# Mutating a minibinder against maltodextrin glucosidase

The target is maltodextrin glucosidase from Enterobacterales: MMLNAWHLPVPPFVKQSKDQLLITLWLTGEDPPQRIMLRTEHDNEETSVPMHKQRSQPQLGVTAWRAAIDLSSGQPRRRYSFKLLWHDRQRWFTPQGFSRMPPARLEQFAVDVPDIGPQWAADQIFYQIFPDRFRP

The starting binder is: MTIFQRVFELFLEAQRLFKKMSPEQRRELYRMYRDFLDVVEEYEPEDDDEEKEFYRFGKRQERALRRLLRRVRQ

Predicted structure:
């Protein structure tokens, strides 16, 4: 089974907790990455923070990775992407799927804090997702 | 492949067909994956009976998603 990633810029993948925005990426399949970095862009600054693998259960076969973005300052819109790292390669995950190339700013996931809500979330899935034929 | 992995992949398939869904089907899909992820995130069966309950939940999700996908593809 290939590596598959699942993220949408809506709850429960994206949640606000006080001054933090919690971002979750779900993975399943073979050959998982060793590390995942969440790249964020805010006020023309780029930051990269490590994601932390959440509790793993063998019976599930799926794993969540999570990181927090600081919301204590800056504009409400956050753009972000996932950088997956293996010992000998790296891949980016965006709404277009997996890629060997870093995404352009507008190719990334985007969320408007505090407009994170379920109703319009379904409509947002509509305009960005295309399965990637990425081969890990 | 576990039941949770099968449901996970069905959600990805549904996401690829999202443009063909009605607004009501999209809301149904959204409700389903919220419920699914809530269960998966809290997965910690204490005994065999509870593990069977989680499995039955996964099977219900799989069945519901397959029904939704069949309707969308018509």
């Amino acid at each position: 089974m290939m590596l598959n990633a699942w993220h949408l810029p809506v709850p429960p993948f994206v949640k606000q907790s006080k001054d933090q925005l919690l971002i979750t990426l779900w993975l399943t399949g073979e050959d998982p990455p060793q590390r995942i970095m969440l790249r964020t862009e805010h006020d023309n600054e780029e930051t990269s923070v490590p994601m932390h693998k959440q509790r793993s259960q063998p019976q599930l076969g799926v794993t969540a990775w999570r990181a927090a973005i600081d919301l204590s300052s800056g504009q409400p819109r956050r753009r972000y992407s996932f950088k997956l790292l293996w010992h000998d390669r790296q891949r980016w995950f965006t709404p277009q799927g997996f890629s060997r190339m870093p995404p352009a700013r507008l190719e990334q996931f985007a969320v408007d804090v505090p407009d994170i809500g379920p109703q319009w979330a379904a409509d947002q899935i509509f305009y960005q997702i295309f399965p990637d034929r990425f081969r890990p | 492949m576990t039941i949770f992995q099968r449901v996970f992949e069905l959600f990805l398939e549904a996401q690829r067909l999202f443009k063909k869904m009605s607004p009501e089907q999209r809301r149904e899909l959204y409700r389903m994956y919220r419920d699914f992820l809530d269960v998966v995130e809290e997965y910690e069966p204490e005994d065999d009976d509870e593990e069977k309950e989680f499995y039955r939940f996964g099977k219900r999700q799989e069945r519901a998603l397959r029904r939704l996908l069949r309707r969308v593809r018509q």

Every structure and outcome here is computed, and none has been confirmed by experiment.

## The binder helices around target Trp6 and Trp26

Does p.Phe8Tyr/p.Glu44Tyr make the binder less effective?

Yes, it is predicted to be far less effective, with no reliable bound arrangement. In the starting design, binder Phe8 nestles among target Asn4, Trp6, Trp26, Leu27, Thr28 and Val62, while binder Glu44 forms a salt bridge with target Arg55. Burying a hydroxyl in that largely nonpolar pocket may be costly, but the charge pair is removed at the same time.

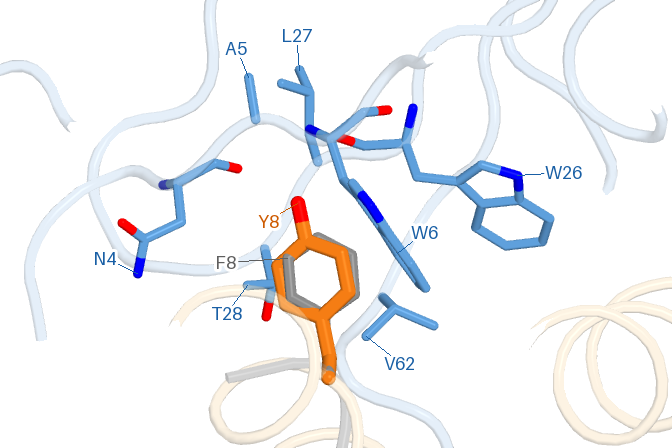
p.Phe8Tyr, laid onto the starting pose near target Trp6, Trp26 and Val62, with the old side chain gray, the new one orange and target residues blue. These views use one predicted model apiece and draw its polar contacts as dashes; the description keeps to bonds found in a majority of the models.

How does p.Lys19Arg/p.Tyr33Arg fare against the parent, meaning the best design so far?

It fares far better in the prediction and becomes the new parent. Binder position 19 has no stable target contact before or after. Binder Arg33 keeps the tyrosine's contacts with target Trp6 and Phe13 but gives up Leu8 and Pro12. Contacts also disappear elsewhere, so they do not explain the gain.

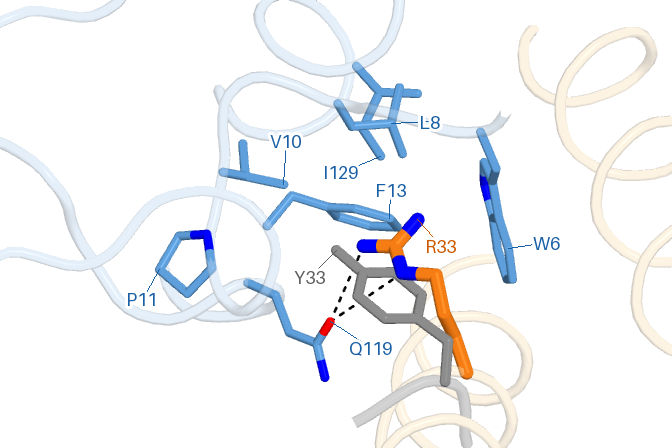
p.Tyr33Arg beside target Trp6, Leu8 and Phe13.

Can I order p.Phe11Leu without worrying about losing binding?

No, predicted binding drops sharply. Binder Leu11 still touches target Trp6, but binder Phe8 loses target Asn4 and Leu27. Leucine's shorter, branched shape may hold the first helix less well against this surface.

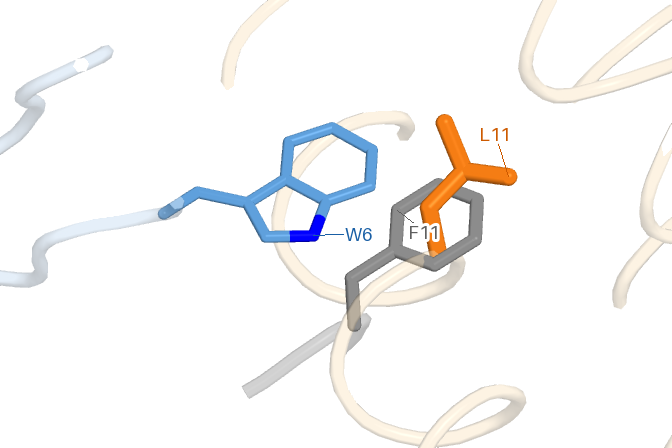
p.Phe11Leu beside target Trp6.

Is the p.Glu41Lys variant a poorer binder than the parent?

Yes, it is predicted to be much poorer, and it finds no convincing pose. Binder Glu41, on the second helix, forms a salt bridge with target Arg66. Lysine probably turns that attraction into repulsion.

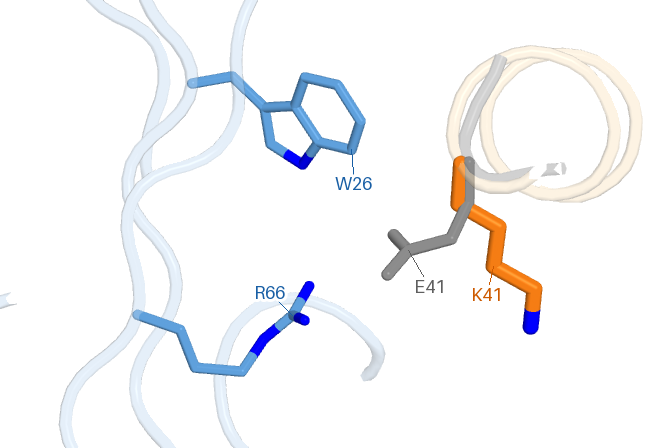
p.Glu41Lys, laid onto the parent's pose near target Trp26 and Arg66.

Does p.Gln15Glu render the binder less effective?

No, it is modelled as about equally effective, and the parent stays. Binder Glu15 preserves the hydrogen bond to target Trp6 and the contact with Leu8, adding some packing against Trp6. Both side chains offer an oxygen that can accept a hydrogen bond from tryptophan, which may explain the tolerance.

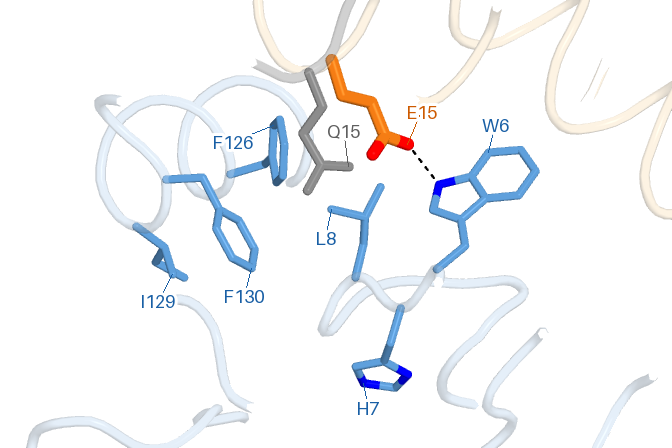
p.Gln15Glu near target Trp6, His7 and Leu8.

How does p.Phe4Leu/p.Phe18Trp/p.Leu37Pro/p.Tyr43Val compare with the parent?

It fares far worse, with no dependable predicted complex. In the parent, binder Phe4 and Tyr43 both rest against target Leu60, binder Leu37 meets target Trp6, Pro12, Phe13 and Trp26, and binder Phe18 has no lasting contact. Proline could disrupt the second helix, although the smaller side chains around target Leu60 may also matter.

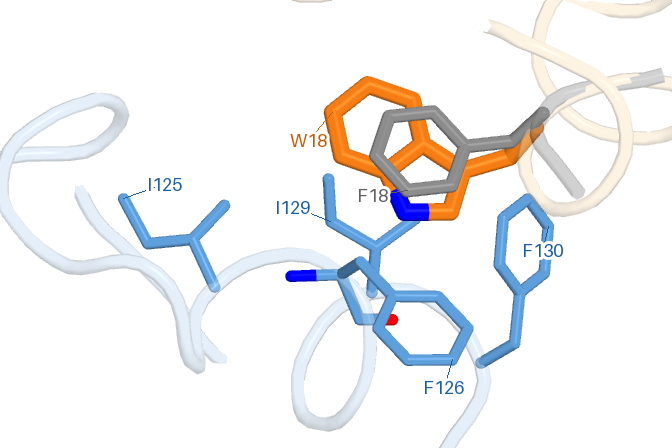
p.Phe18Trp, laid onto the parent's pose near target Ile125, Phe126 and Phe130.

Is p.Leu12Phe/p.Glu44Gln safe to order if I want to keep binding?

No, binding is expected to fall steeply. Binder Phe12 keeps the leucine's contact with target Asn4 but loses Trp6, and binder Phe8 loses target Leu27. Binder Gln44 still touches target Arg55 but cannot form a salt bridge. Poorer packing, the lost charge or both could be responsible.

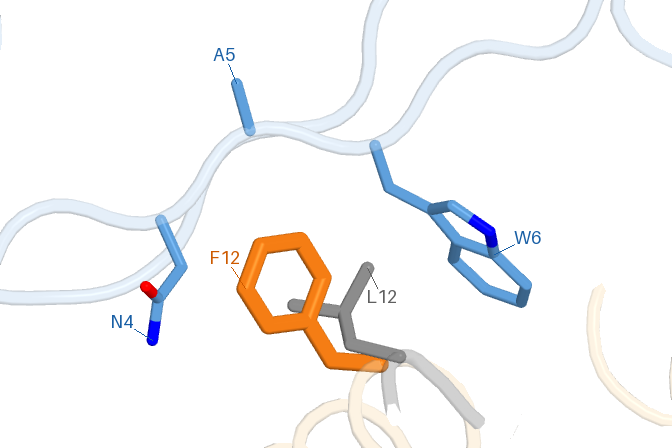
p.Leu12Phe beside target Asn4, Ala5 and Trp6.

## The second helix and its neighbours

Is the p.Val40Leu variant a poorer binder than the parent?

No, it is predicted to be a better binder and is carried forward. Binder Val40 lies against target Trp26 and Leu60, and leucine keeps both while also reaching Val62. The extra carbon seems to fill spare room in this hydrophobic patch.

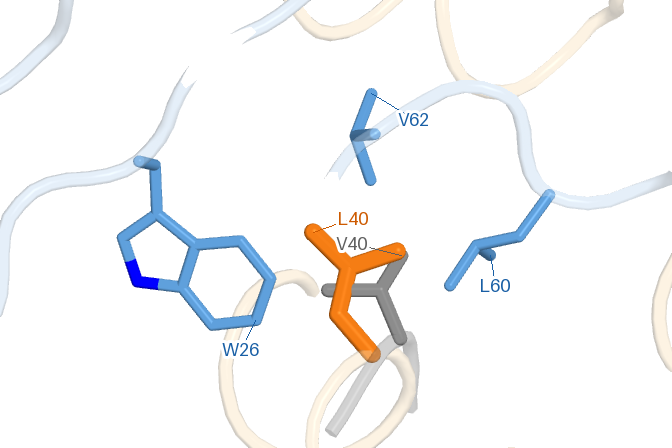
p.Val40Leu among target Trp26, Leu60 and Val62.

Does p.Glu9Trp/p.Arg33Glu/p.Leu37His/p.Glu44Asp leave the binder less effective?

Yes, it is computed to be less effective. Binder Trp9 gains packing against target Met1, Asn4 and Thr28, and binder Glu33 trades target Phe13 for Leu8. Binder His37 hydrogen-bonds to target Trp26 but leaves Trp6, while the shorter binder Asp44 loses the salt bridge to target Arg55. Binder Gln15 also loses its hydrogen bond to target Trp6. These losses apparently outweigh the new contacts.

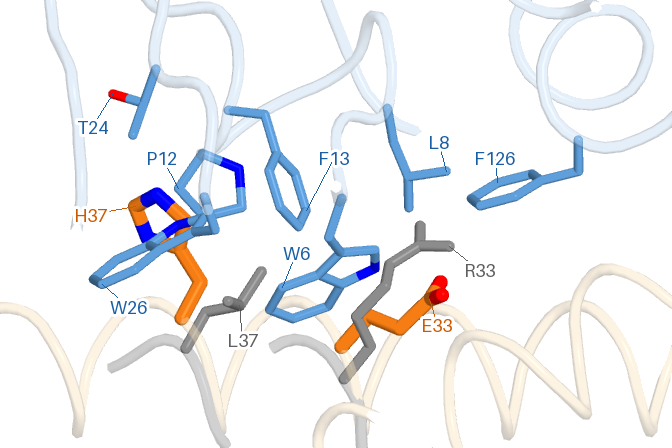
p.Arg33Glu/p.Leu37His near target Trp6, Leu8, Phe13 and Trp26.

How does p.Phe18Trp/p.Glu41Ser fare against the parent?

It fares far worse, and the prediction cannot place it with confidence. In this parent, binder Phe18 touches target Tyr127, while binder Glu41 lies against target Trp26 and pairs with Arg66. Serine cannot keep that salt bridge, a plausible cause, though the bulkier tryptophan may contribute.

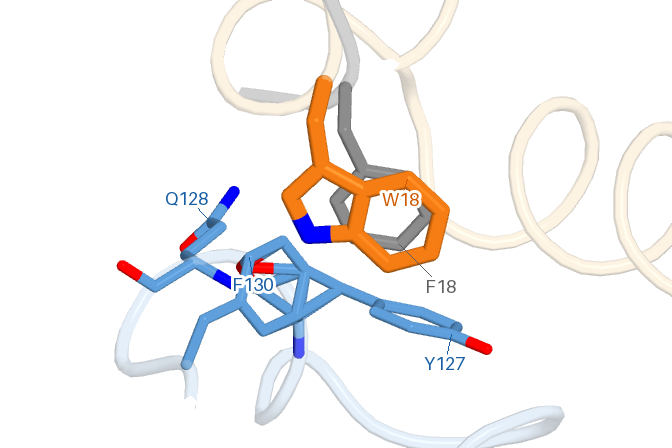
p.Phe18Trp, laid onto the parent's pose near target Tyr127, Gln128 and Phe130.

Can I order p.Glu9Leu/p.Phe11Met/p.Leu29Tyr/p.Leu37Val without fear of losing binding?

Yes, predicted binding improves, and this variant becomes the parent. Binder Leu9 settles against target Met1 and Asn4, which glutamate only grazes. Binder Met11 and Val37 keep their predecessors' partners, including target Trp6. The pose shifts, and target Leu8 now meets binder Arg33 and, faintly, Tyr29. Added nonpolar packing at position 9 may help, and flexible methionine may fit position 11 where leucine does not, but no single mutation can take the credit.

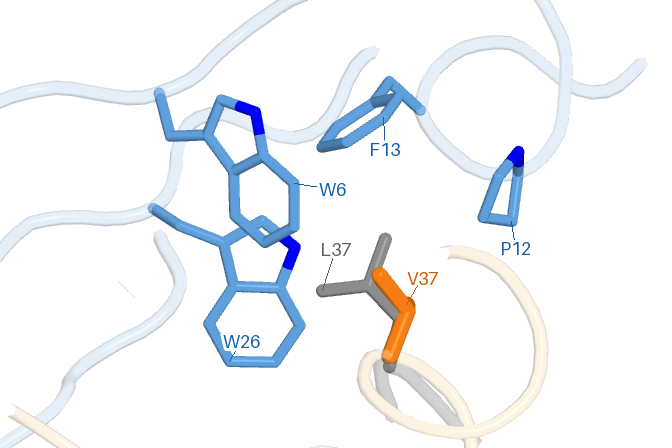
p.Leu37Val near target Trp6, Pro12, Phe13 and Trp26, with the old binder laid onto the new pose.

## From the second helix into the adjoining loop

Is the p.Arg34Ser/p.Glu44Tyr variant a weaker binder than the parent?

No, it is predicted to be roughly equivalent, and the parent is kept. In a shifted pose, binder Ser34 only brushes target Gln119. Binder Tyr44 replaces the salt bridge to target Arg55 with a hydrogen bond to its backbone and packing against Gln57, which may compensate. This tolerance points to p.Phe8Tyr as the likelier problem in the first variant, though the parents differ.

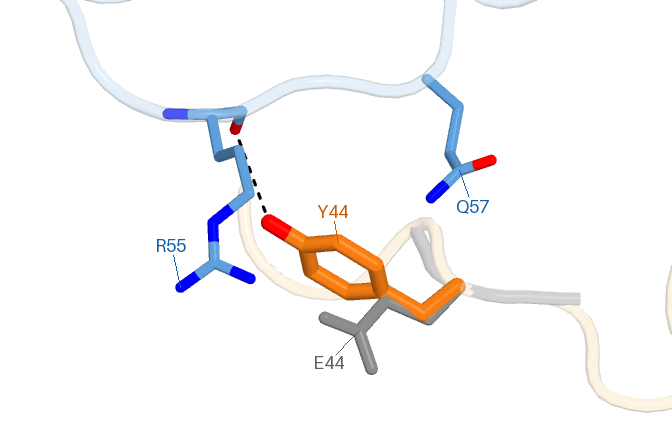
p.Glu44Tyr near target Arg55 and Gln57, with the old binder laid onto the new pose.

Does p.Thr2Trp/p.Gln15Phe/p.Arg33Phe/p.Asp38Trp make the binder less effective?

Yes, far less effective in the prediction, which yields no trustworthy pose. In the parent, binder Thr2 hydrogen-bonds to the backbone of target Leu60, and binder Gln15 to target Trp6. Binder Arg33 covers target Trp6, Leu8 and Phe13, while binder Asp38 has no stable partner. The aromatic replacements may remove hydrogen bonds and crowd the interface, but their effects cannot be separated.

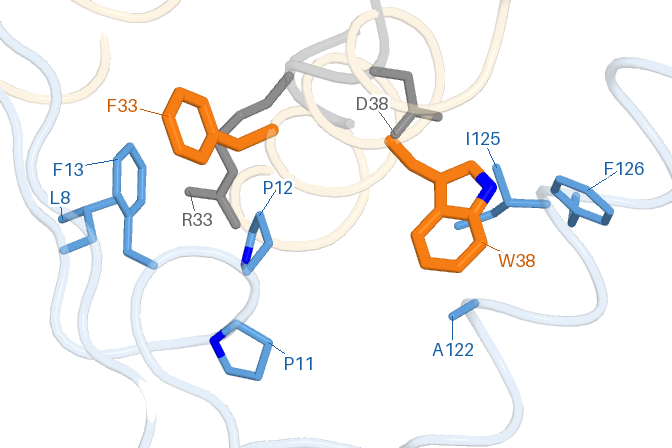
p.Arg33Phe/p.Asp38Trp with target Leu8, Pro12, Phe13 and Phe126.

How does p.Asp38Leu/p.Leu40Tyr/p.Glu41Leu/p.Glu42Trp fare beside the parent?

It is predicted to fare far worse, with no well-defined binding position. Binder Leu41 cannot form the salt bridge with target Arg66, and binder Tyr40 may overfill the space among target Trp26, Leu60 and Val62. The other sites look more peripheral: in the parent, binder Glu42 touches only target Phe134, and binder Asp38 has no lasting contact.

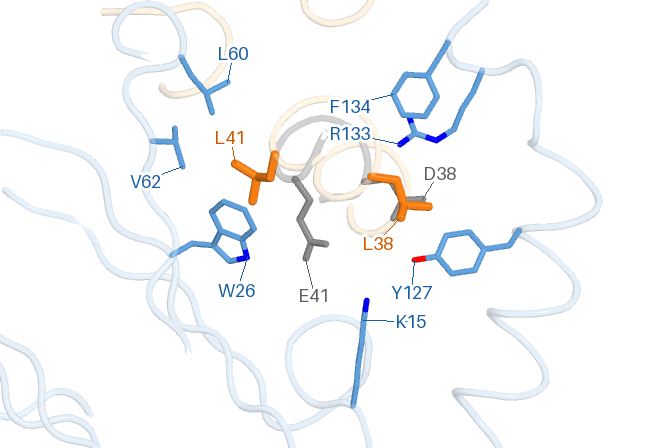
p.Asp38Leu/p.Glu41Leu, laid onto the parent's pose with target Trp26, Leu60 and Phe134.

Can I order p.Arg34Glu/p.Tyr55Leu and expect to keep binding?

Yes, predicted binding holds about steady, though the mutations are not carried forward. Neither binder Arg34 nor Tyr55, on the third helix, consistently touches the target. The pose shifts and binder Glu34 merely skims target Gln119, so even a charge reversal seems to matter little here.

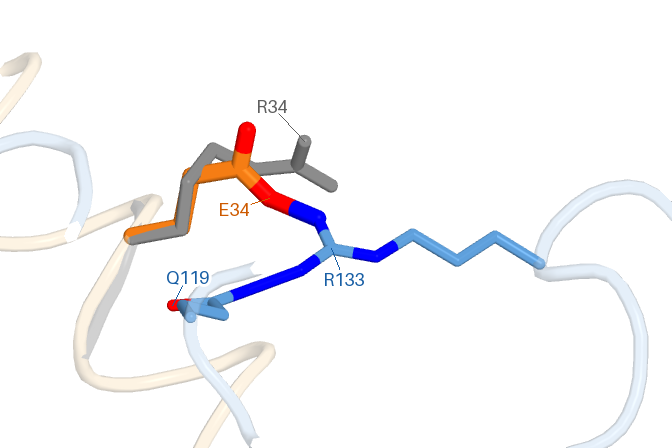
p.Arg34Glu near target Gln119 and Arg133, with the old binder laid onto the new pose.

Is the p.Arg34Asp/p.Tyr43Phe variant a poorer binder than the parent?

No, it is modelled as about equivalent, and the parent stays. Binder Phe43 keeps the contacts with target Gln57, Gln59 and Leu60, suggesting that the ring matters more than the hydroxyl. Binder Asp34 hardly reaches target Pro12. As the pose shifts, binder Glu51 gains a hydrogen bond to target Gln59, and binder Val37 loses target Phe13.

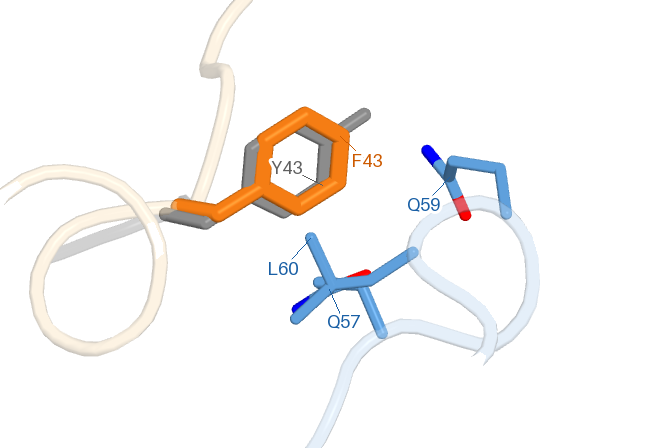
p.Tyr43Phe near target Gln57, Gln59 and Leu60, with the old binder laid onto the new pose.

Does p.Gln15Arg/p.Glu41Arg render the binder less effective?

Yes, it is predicted to be far less effective, and no credible complex emerges. The side chain of binder Arg15 cannot accept a hydrogen bond from target Trp6, and binder Arg41 would bring a positive charge up to target Arg66. The result with p.Glu41Lys suggests that this reversal alone could suffice.

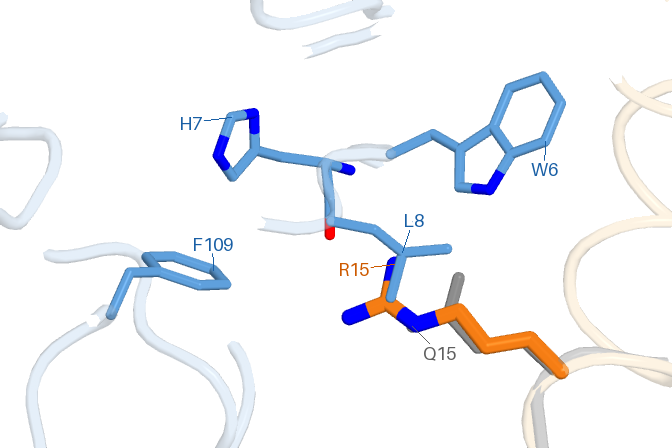
p.Gln15Arg, laid onto the parent's pose near target Trp6, His7 and Leu8.

## The whole interface

The best design carries p.Glu9Leu/p.Phe11Met/p.Lys19Arg/p.Leu29Tyr/p.Tyr33Arg/p.Leu37Val/p.Val40Leu and is predicted to bind far better than the start, with a confidently modelled interface.

Its sequence is: MTIFQRVFLLMLEAQRLFRKMSPEQRREYYRMRRDFVDVLEEYEPEDDDEEKEFYRFGKRQERALRRLLRRVRQ

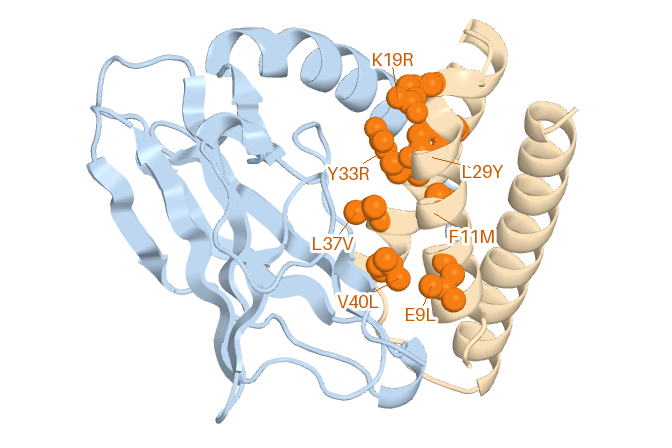
The final complex, with the target pale blue, the binder pale orange and side chains that differ from the start as orange spheres.

What does this target want from a binder?

The predictions favor closely fitted nonpolar side chains over target Trp6, Trp26, Leu60 and Val62. Binder Phe8, Met11, Leu12, Phe36, Val37 and Leu40 supply this core, with Phe4, Leu9 and an aromatic ring at position 43 around it. Leucine at 40 is the only gain traced to a single mutation, while Arg33 arrives as part of a strongly favored pair.

Among polar contacts, they favor binder Glu41 opposite target Arg66, since every variant replacing it fares far worse, and glutamine or glutamate at binder position 15 to hydrogen-bond with target Trp6. The best design also keeps hydrogen bonds from binder Thr2 and Gln5 and the salt bridge from Glu44, although tyrosine can be tolerated at 44. Binder position 34 accepts several polar residues.

The predictions disfavor leucine at binder position 11 and a positive charge at 41. Tyrosine at 8 or 40, phenylalanine at 12, tryptophan at 18 and proline at 37 also look risky, though they appear only alongside other mutations.